# Reading a minibinder interface on a Secretin/TonB short N-terminal domain

The target, a Secretin/TonB short N-terminal domain-containing protein from Myxococcota: MRPLLAMLFAAMIATVAHGEPRDEPRRDLCAQGVRHHGAAIDLDVKGADLQDVFRLIADTARVNLVVPDDVTGKVTLHLRRVAWDAVACAVARLHHLAITVDGNILVVTREPASPGRK

The starting 68-residue minibinder: SMLKEAIVRIFRRNPEVEEIKVFALKEDVDSPEEFIRAIEKEVPVEGTYKNDPDSPLYEFTFKRKPKQ

Predicted complex (target, then binder):
């Protein structure tokens, strides 16, 4: 009946905020510690437009994909039996992109500029 | 839809983005024309789409309307 007991489970009253995680934040496909379980694909492209590569991934993986026009570049890859989500991350890392997952929708964006010193 | 909301959010948050390509599963889009209209209602963009019968995807293009 002490405030100490209420304080311990007042951290559980901050549990009202517990519902926030159920609102599934849009996940970074390429975040640290993310495991990639997508079906394996073969990818053999030379100098392909980045958007065409993402289209191939979407077609093969059967996912919805949103690609703004600031997502540009050329891709040369020779990959065999690699999870499609790992392929998407490899491409994104090479081109400084983020890939956000929201259900079966992938949204590709350019990574924000880091304010770090150069 | 989640797909519409994602597209609208990108245009609203990124004024430098002039065009968005969307590769959408046909099974997730009942009417491509209504999908386009729903987005055009929320942002000043023009939508078109390609329907390759051999593809499981619609290819949408949404482009900001030029000022007249």
């Amino acid at each position: 009946m002490r405030p100490l007991l209420a304080m311990l489970f007042a951290a559980m009253i901050a549990t009202v905020a517990h519902g926030e995680p159920r609102d599934e934040p849009r996940r970074d496909l390429c975040a640290q510690g993310v495991r990639h379980h997508g079906a394996a694909i073969d990818l053999d492209v030379k100098g392909a437009d980045l958007q065409d590569v993402f289209r191939l991934i979407a077609d093969t993986a059967r996912v919805n994909l949103v690609v703004p026009d600031d997502v540009t570049g050329k891709v040369t890859l020779h990959l065999r039996r690699v999870a499609w989500d790992a392929v998407a991350c490899a491409v994104a890392r090479l081109h400084h992109l983020a890939i956000t997952v929201d259900g079966n929708i992938l949204v590709v964006t350019r990574e924000p500029a880091s304010p770090g010193r150069k | 839809s989640m797909l519409k909301e994602a597209i609208v959010r990108i245009f609203r948050r990124n004024p430098e983005v002039e065009e968005i390509k969307v590769f959408a599963l046909k099974e997730d889009v009942d009417s491509p024309e209504e999908f386009i209209r729903a987005i055009e209602k929320e942002v000043p963009v023009e939508g078109t789409y390609k329907n390759d019968p051999d593809s499981p995807l619609y290819e949408f293009t949404f482009k900001r309307k030029p000022k007249q």

The binder's first strand pairs backbone to backbone with target L65, V67 and D69. Its first helix covers hydrophobic target V66, P68, I105 and V107, while its third strand meets the target helix bearing R55, A58 and D59.

Every structure and outcome here is computed, not measured. Each step makes swaps in the template, the best design so far.

## 1. I20M/K21W/V22Y

Problem: Does I20M/K21W/V22Y leave binding unchanged?

Solution: No, predicted binding falls sharply. These first-strand swaps add contacts: M20 with target V66, W21 with target Q51, and Y22 with target L65. The extra bulk may strain the paired strands, but no single swap can be blamed.

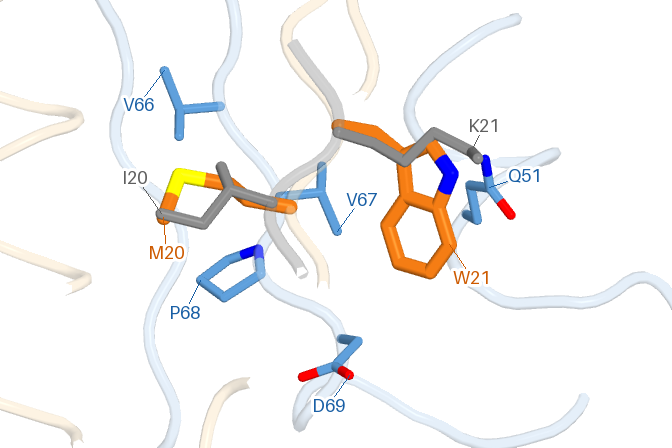
K21W and I20M, with old side chains gray, new ones orange, and target Q51, V66, V67, P68 and D69 blue. Throughout, dashed lines are the polar contacts of just the one model drawn; the text counts only contacts that most of the models share.

## 2. F23Y

Problem: Does F23Y improve complementarity with the target?

Solution: No, predicted binding is far worse. Tyrosine keeps this first-strand position's packing against target R55, L65 and V67 and adds a hydrogen bond to target Q51. The contacts do not explain the drop; perhaps stripping water from the hydroxyl costs more than that bond repays.

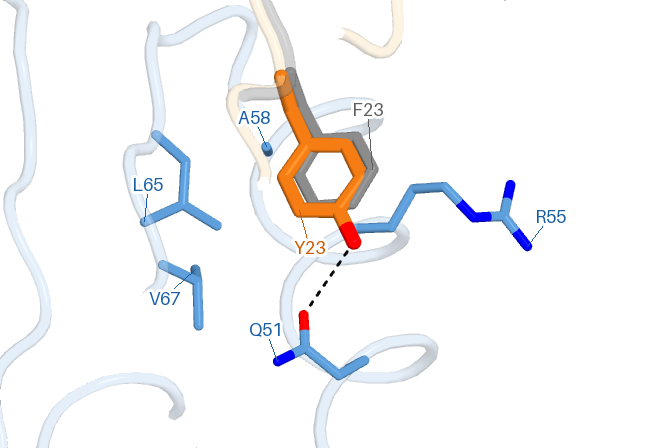
F23Y beside target Q51, R55, L65 and V67.

## 3. E18A/D28Y/L57N

Problem: Is binding better after E18A/D28Y/L57N, or not?

Solution: It is predicted to be worse. In the binder's loops, A18 keeps a backbone hydrogen bond to target D69, while Y28 trades hydrogen bonds to target N64 and N104 for packing. Third-strand N57 exchanges packing on target A58 and D59 for a hydrogen bond to the latter. Either trade could be costly.

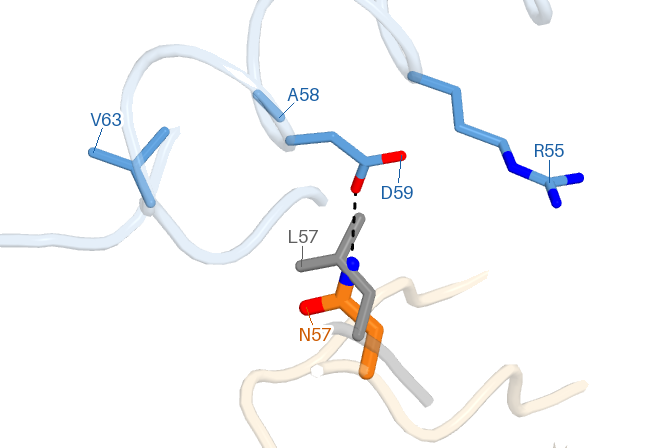
L57N near target A58 and D59.

## 4. L25Y

Problem: What does L25Y mean for target engagement?

Solution: Probably no change, by the prediction, so the template stays. Like leucine, tyrosine rests against target R62 and V63 and keeps the backbone hydrogen bond to target N64. This first-strand position seems to have room for a ring.

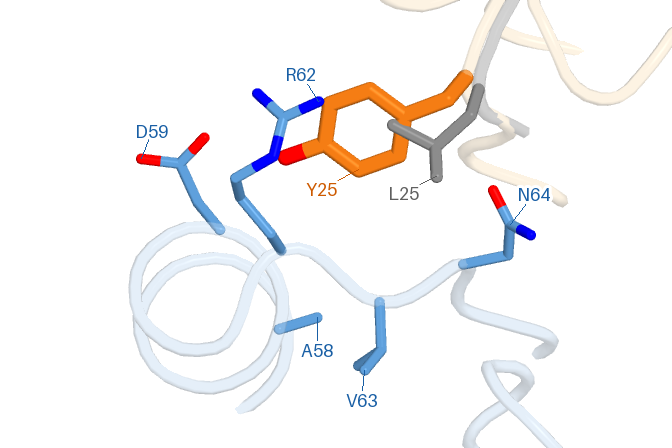
L25Y near target R62, V63 and N64, with the old binder overlaid on the new pose.

## 5. E19R

Problem: In your opinion, does E19R push affinity up or down?

Solution: Up, the prediction says, and E19R enters the template. Both side chains lie against target D69, and the strand's backbone bonds there persist. The likely benefit is electrostatic, since a positive charge replaces a negative one beside an aspartate.

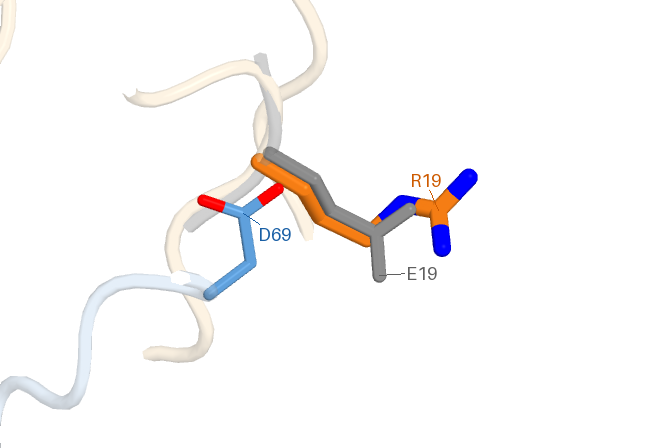
E19R beside target D69.

## 6. I10F/E18Q/K41A

Problem: Would I10F/E18Q/K41A help or hurt the interaction?

Solution: It is predicted to help, and all three swaps carry forward. First-helix F10 keeps target P68 and V107 and also reaches target V66 and T109. Binder Q18 sheds a negative charge and its bond to target D69, which now forms a salt bridge with binder R19. Position 41, in the second helix, makes no lasting contact before or after. Fuller packing or less repulsion could contribute, but this step cannot separate them.

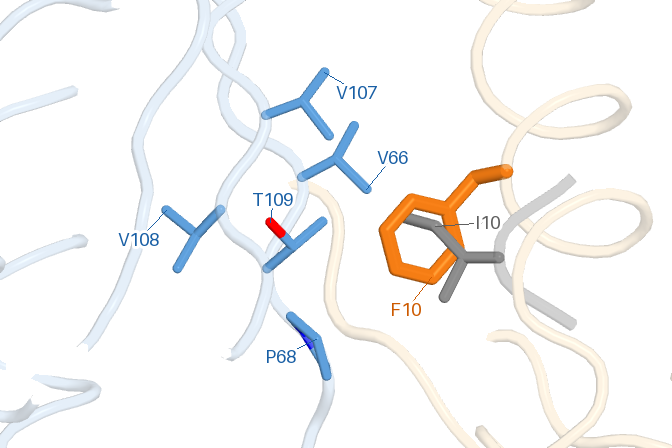
I10F among target V66, P68, V107 and T109.

## 7. D28N

Problem: Does D28N leave binding unchanged?

Solution: Yes, predicted binding is about the same, and the template keeps D28. Acid and amide both hydrogen-bond to target N64, suggesting that this loop position does not need a charge.

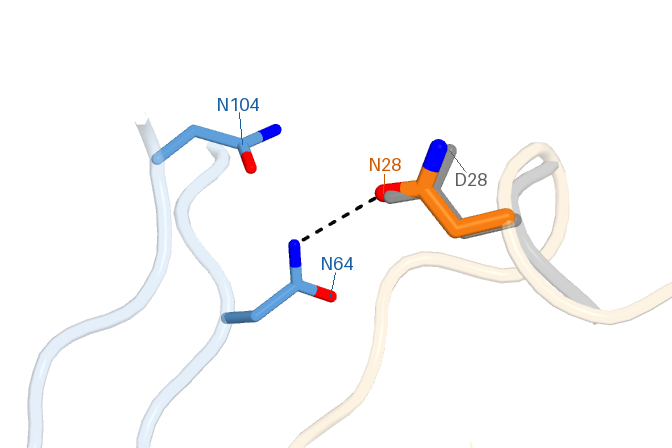
D28N beside target N64 and N104.

## 8. R19M/F23Q/V29L

Problem: Does R19M/F23Q/V29L improve the fit at the interface?

Solution: No, predicted binding worsens greatly. The variant cannot be placed reliably, so its contacts are unknown. It lacks the arginine that pairs with target D69 and the ring that lies on target R55, L65 and V67. These seem likelier causes than binder loop position 29, which has no stable contact in the template.

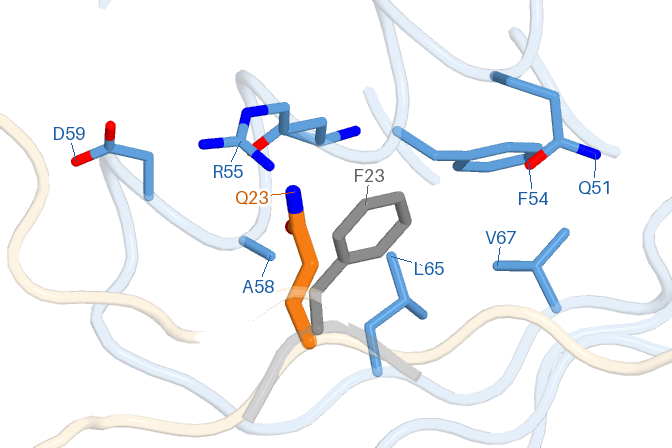
F23Q overlaid on the template's pose, near target F54, R55, L65 and V67.

## 9. F10A

Problem: Is binding better after F10A, or not?

Solution: Not better; it is predicted to be about the same, and F10 stays. Alanine only grazes target V66, giving up the ring's broad packing, and the salt bridges to target D69 and D102 disappear too. The contacts leave this tolerance unexplained, and it cautions against crediting step 6 to phenylalanine alone.

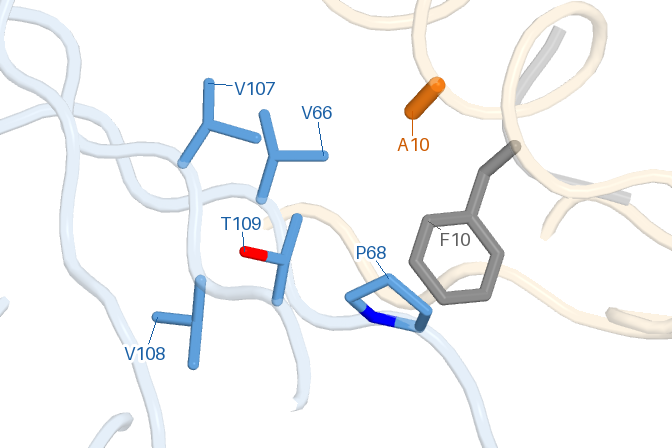
F10A among target V66, P68, V107 and T109.

## 10. R9E

Problem: What consequence do you predict from R9E for target engagement?

Solution: Stronger engagement is expected, and R9E joins the template. This first-helix position loses its salt bridge to target D102 and gains no steady partner, while binder E59 loses its bridge to target R55. Direct contacts therefore miss the cause. Binder R9 sits near target R26 in the starting design, so relief of repulsion is one possibility.

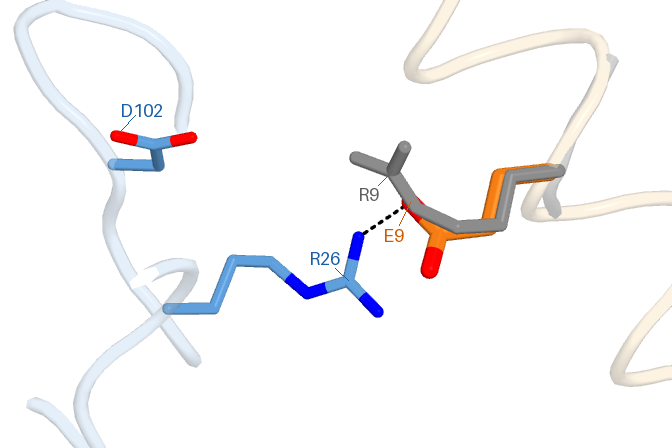
R9E with target R26 and D102.

## 11. R19H/F23Y/L25D

Problem: Which way would you say R19H/F23Y/L25D moves affinity?

Solution: Down, as modelled. Binder H19 loses the salt bridge to target D69, and binder D25 loses leucine's packing on target R62, V63 and N64. Binder Y23 again bonds to target Q51 but leaves target F54. Step 2 makes tyrosine a suspect, though all three may contribute.

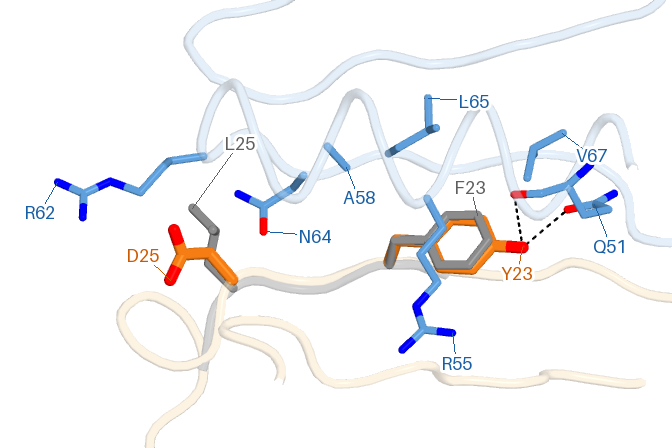
F23Y and L25D near target Q51, R55, R62 and N64.

## 12. R19M

Problem: Would R19M alone help or hurt?

Solution: It hurts predicted binding. Methionine preserves backbone pairing and packing with target D69, but the salt bridges from binder positions 19 and 21 vanish. Together with step 5, this suggests that positive charge matters here, even if step 9 argues against relying on any particular bridge.

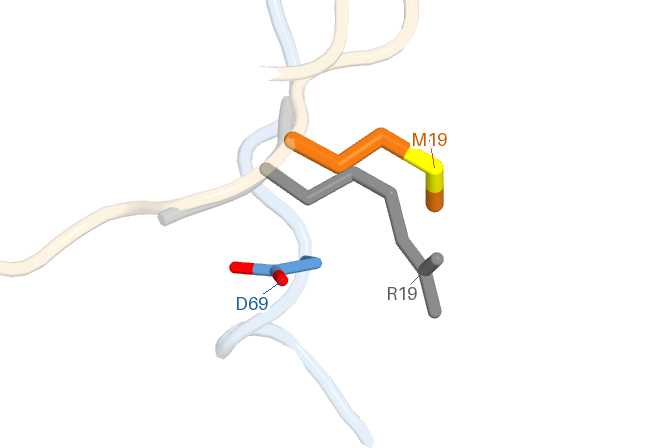
R19M beside target D69.

## 13. A24H

Problem: Does A24H leave binding unchanged?

Solution: No, computed binding goes down. First-strand alanine only brushes target N64, whereas histidine hydrogen-bonds to it. However, binder D28 loses its bonds to target N64 and N104, and binder L25 leaves target V63. The larger side chain appears to displace more useful contacts than it supplies.

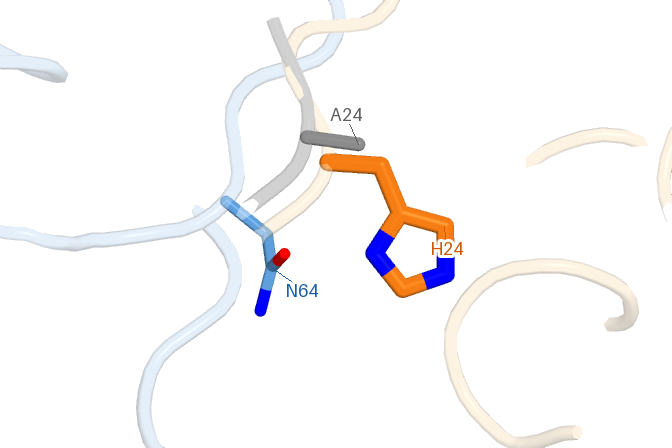
A24H beside target N64.

## 14. M2P

Problem: Does M2P improve complementarity?

Solution: No, predicted binding is essentially unchanged, and M2 stays. Methionine skims target D102 and I105, and proline skims only the latter. There seems little to lose, and helices often tolerate proline at their start.

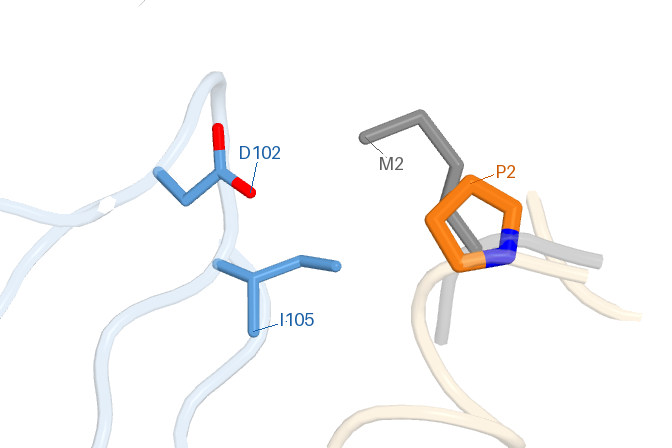
M2P near target D102 and I105.

## 15. L57F

Problem: Is binding better after L57F, or not?

Solution: Not better; modelled binding holds about level, so L57 remains. Phenylalanine keeps the packing on target A58 and D59 and extends to target R55. Leucine apparently covers enough of this helix already.

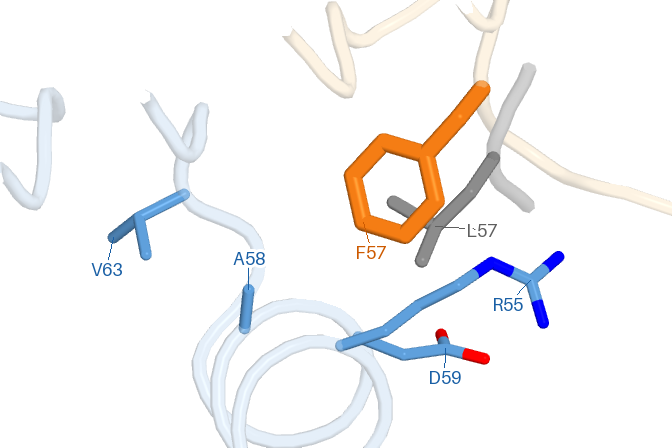
L57F against target R55, A58 and D59.

## 16. F10T/F23K/L25Q

Problem: How do you expect F10T/F23K/L25Q to affect engagement?

Solution: Weaker engagement is predicted. Binder T10 retains only target V107. Binder K23 loses packing on target F54 and L65 and puts a positive charge against target R55. Binder Q25 trades some packing for a hydrogen bond to the backbone of target V63. Since position 10 tolerates alanine, the strand swaps are the likelier causes.

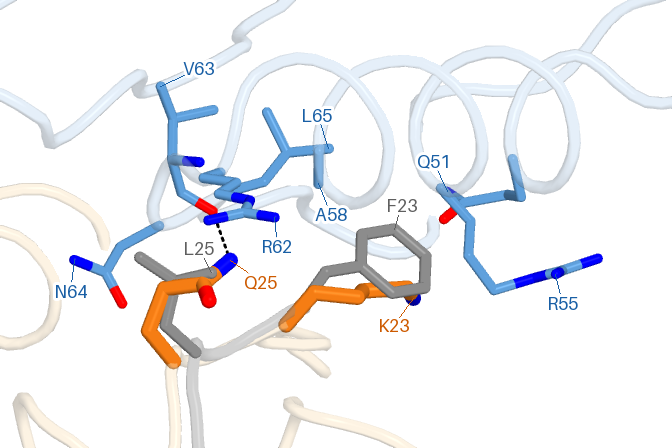
F23K and L25Q near target R55, R62, V63 and L65.

## What this target wants

The best design is the template from step 10, carrying R9E/I10F/E18Q/E19R/K41A. It is predicted to bind far better than the start, with a confidently modelled interface.

Its sequence: SMLKEAIVEFFRRNPEVQRIKVFALKEDVDSPEEFIRAIEAEVPVEGTYKNDPDSPLYEFTFKRKPKQ

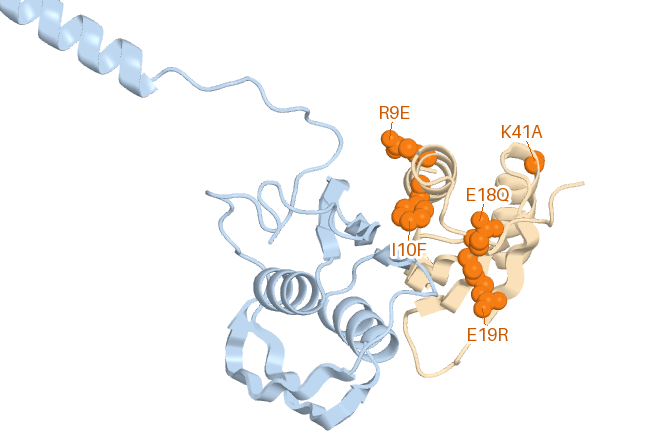
The final complex, target pale blue and binder pale orange, with side chains that differ from the start as orange spheres.

The predictions favor a binder strand paired with target L65, V67 and D69. Along that strand they prefer arginine at 19, phenylalanine at 23 and small alanine at 24, with leucine or tyrosine at 25 to cover target R62 and V63.

Around the strand, they favor glutamate over arginine at binder position 9, and accept aspartate or asparagine at 28 and leucine or phenylalanine at 57. Binder positions 2 and 10 appear forgiving.

They disfavor enlarging binder positions 20 to 22 together, removing the positive charge at 19, and crowding position 24. Every variant with a more polar side chain at 23, even tyrosine, fares worse. An added hydrogen bond does not by itself mean better predicted binding.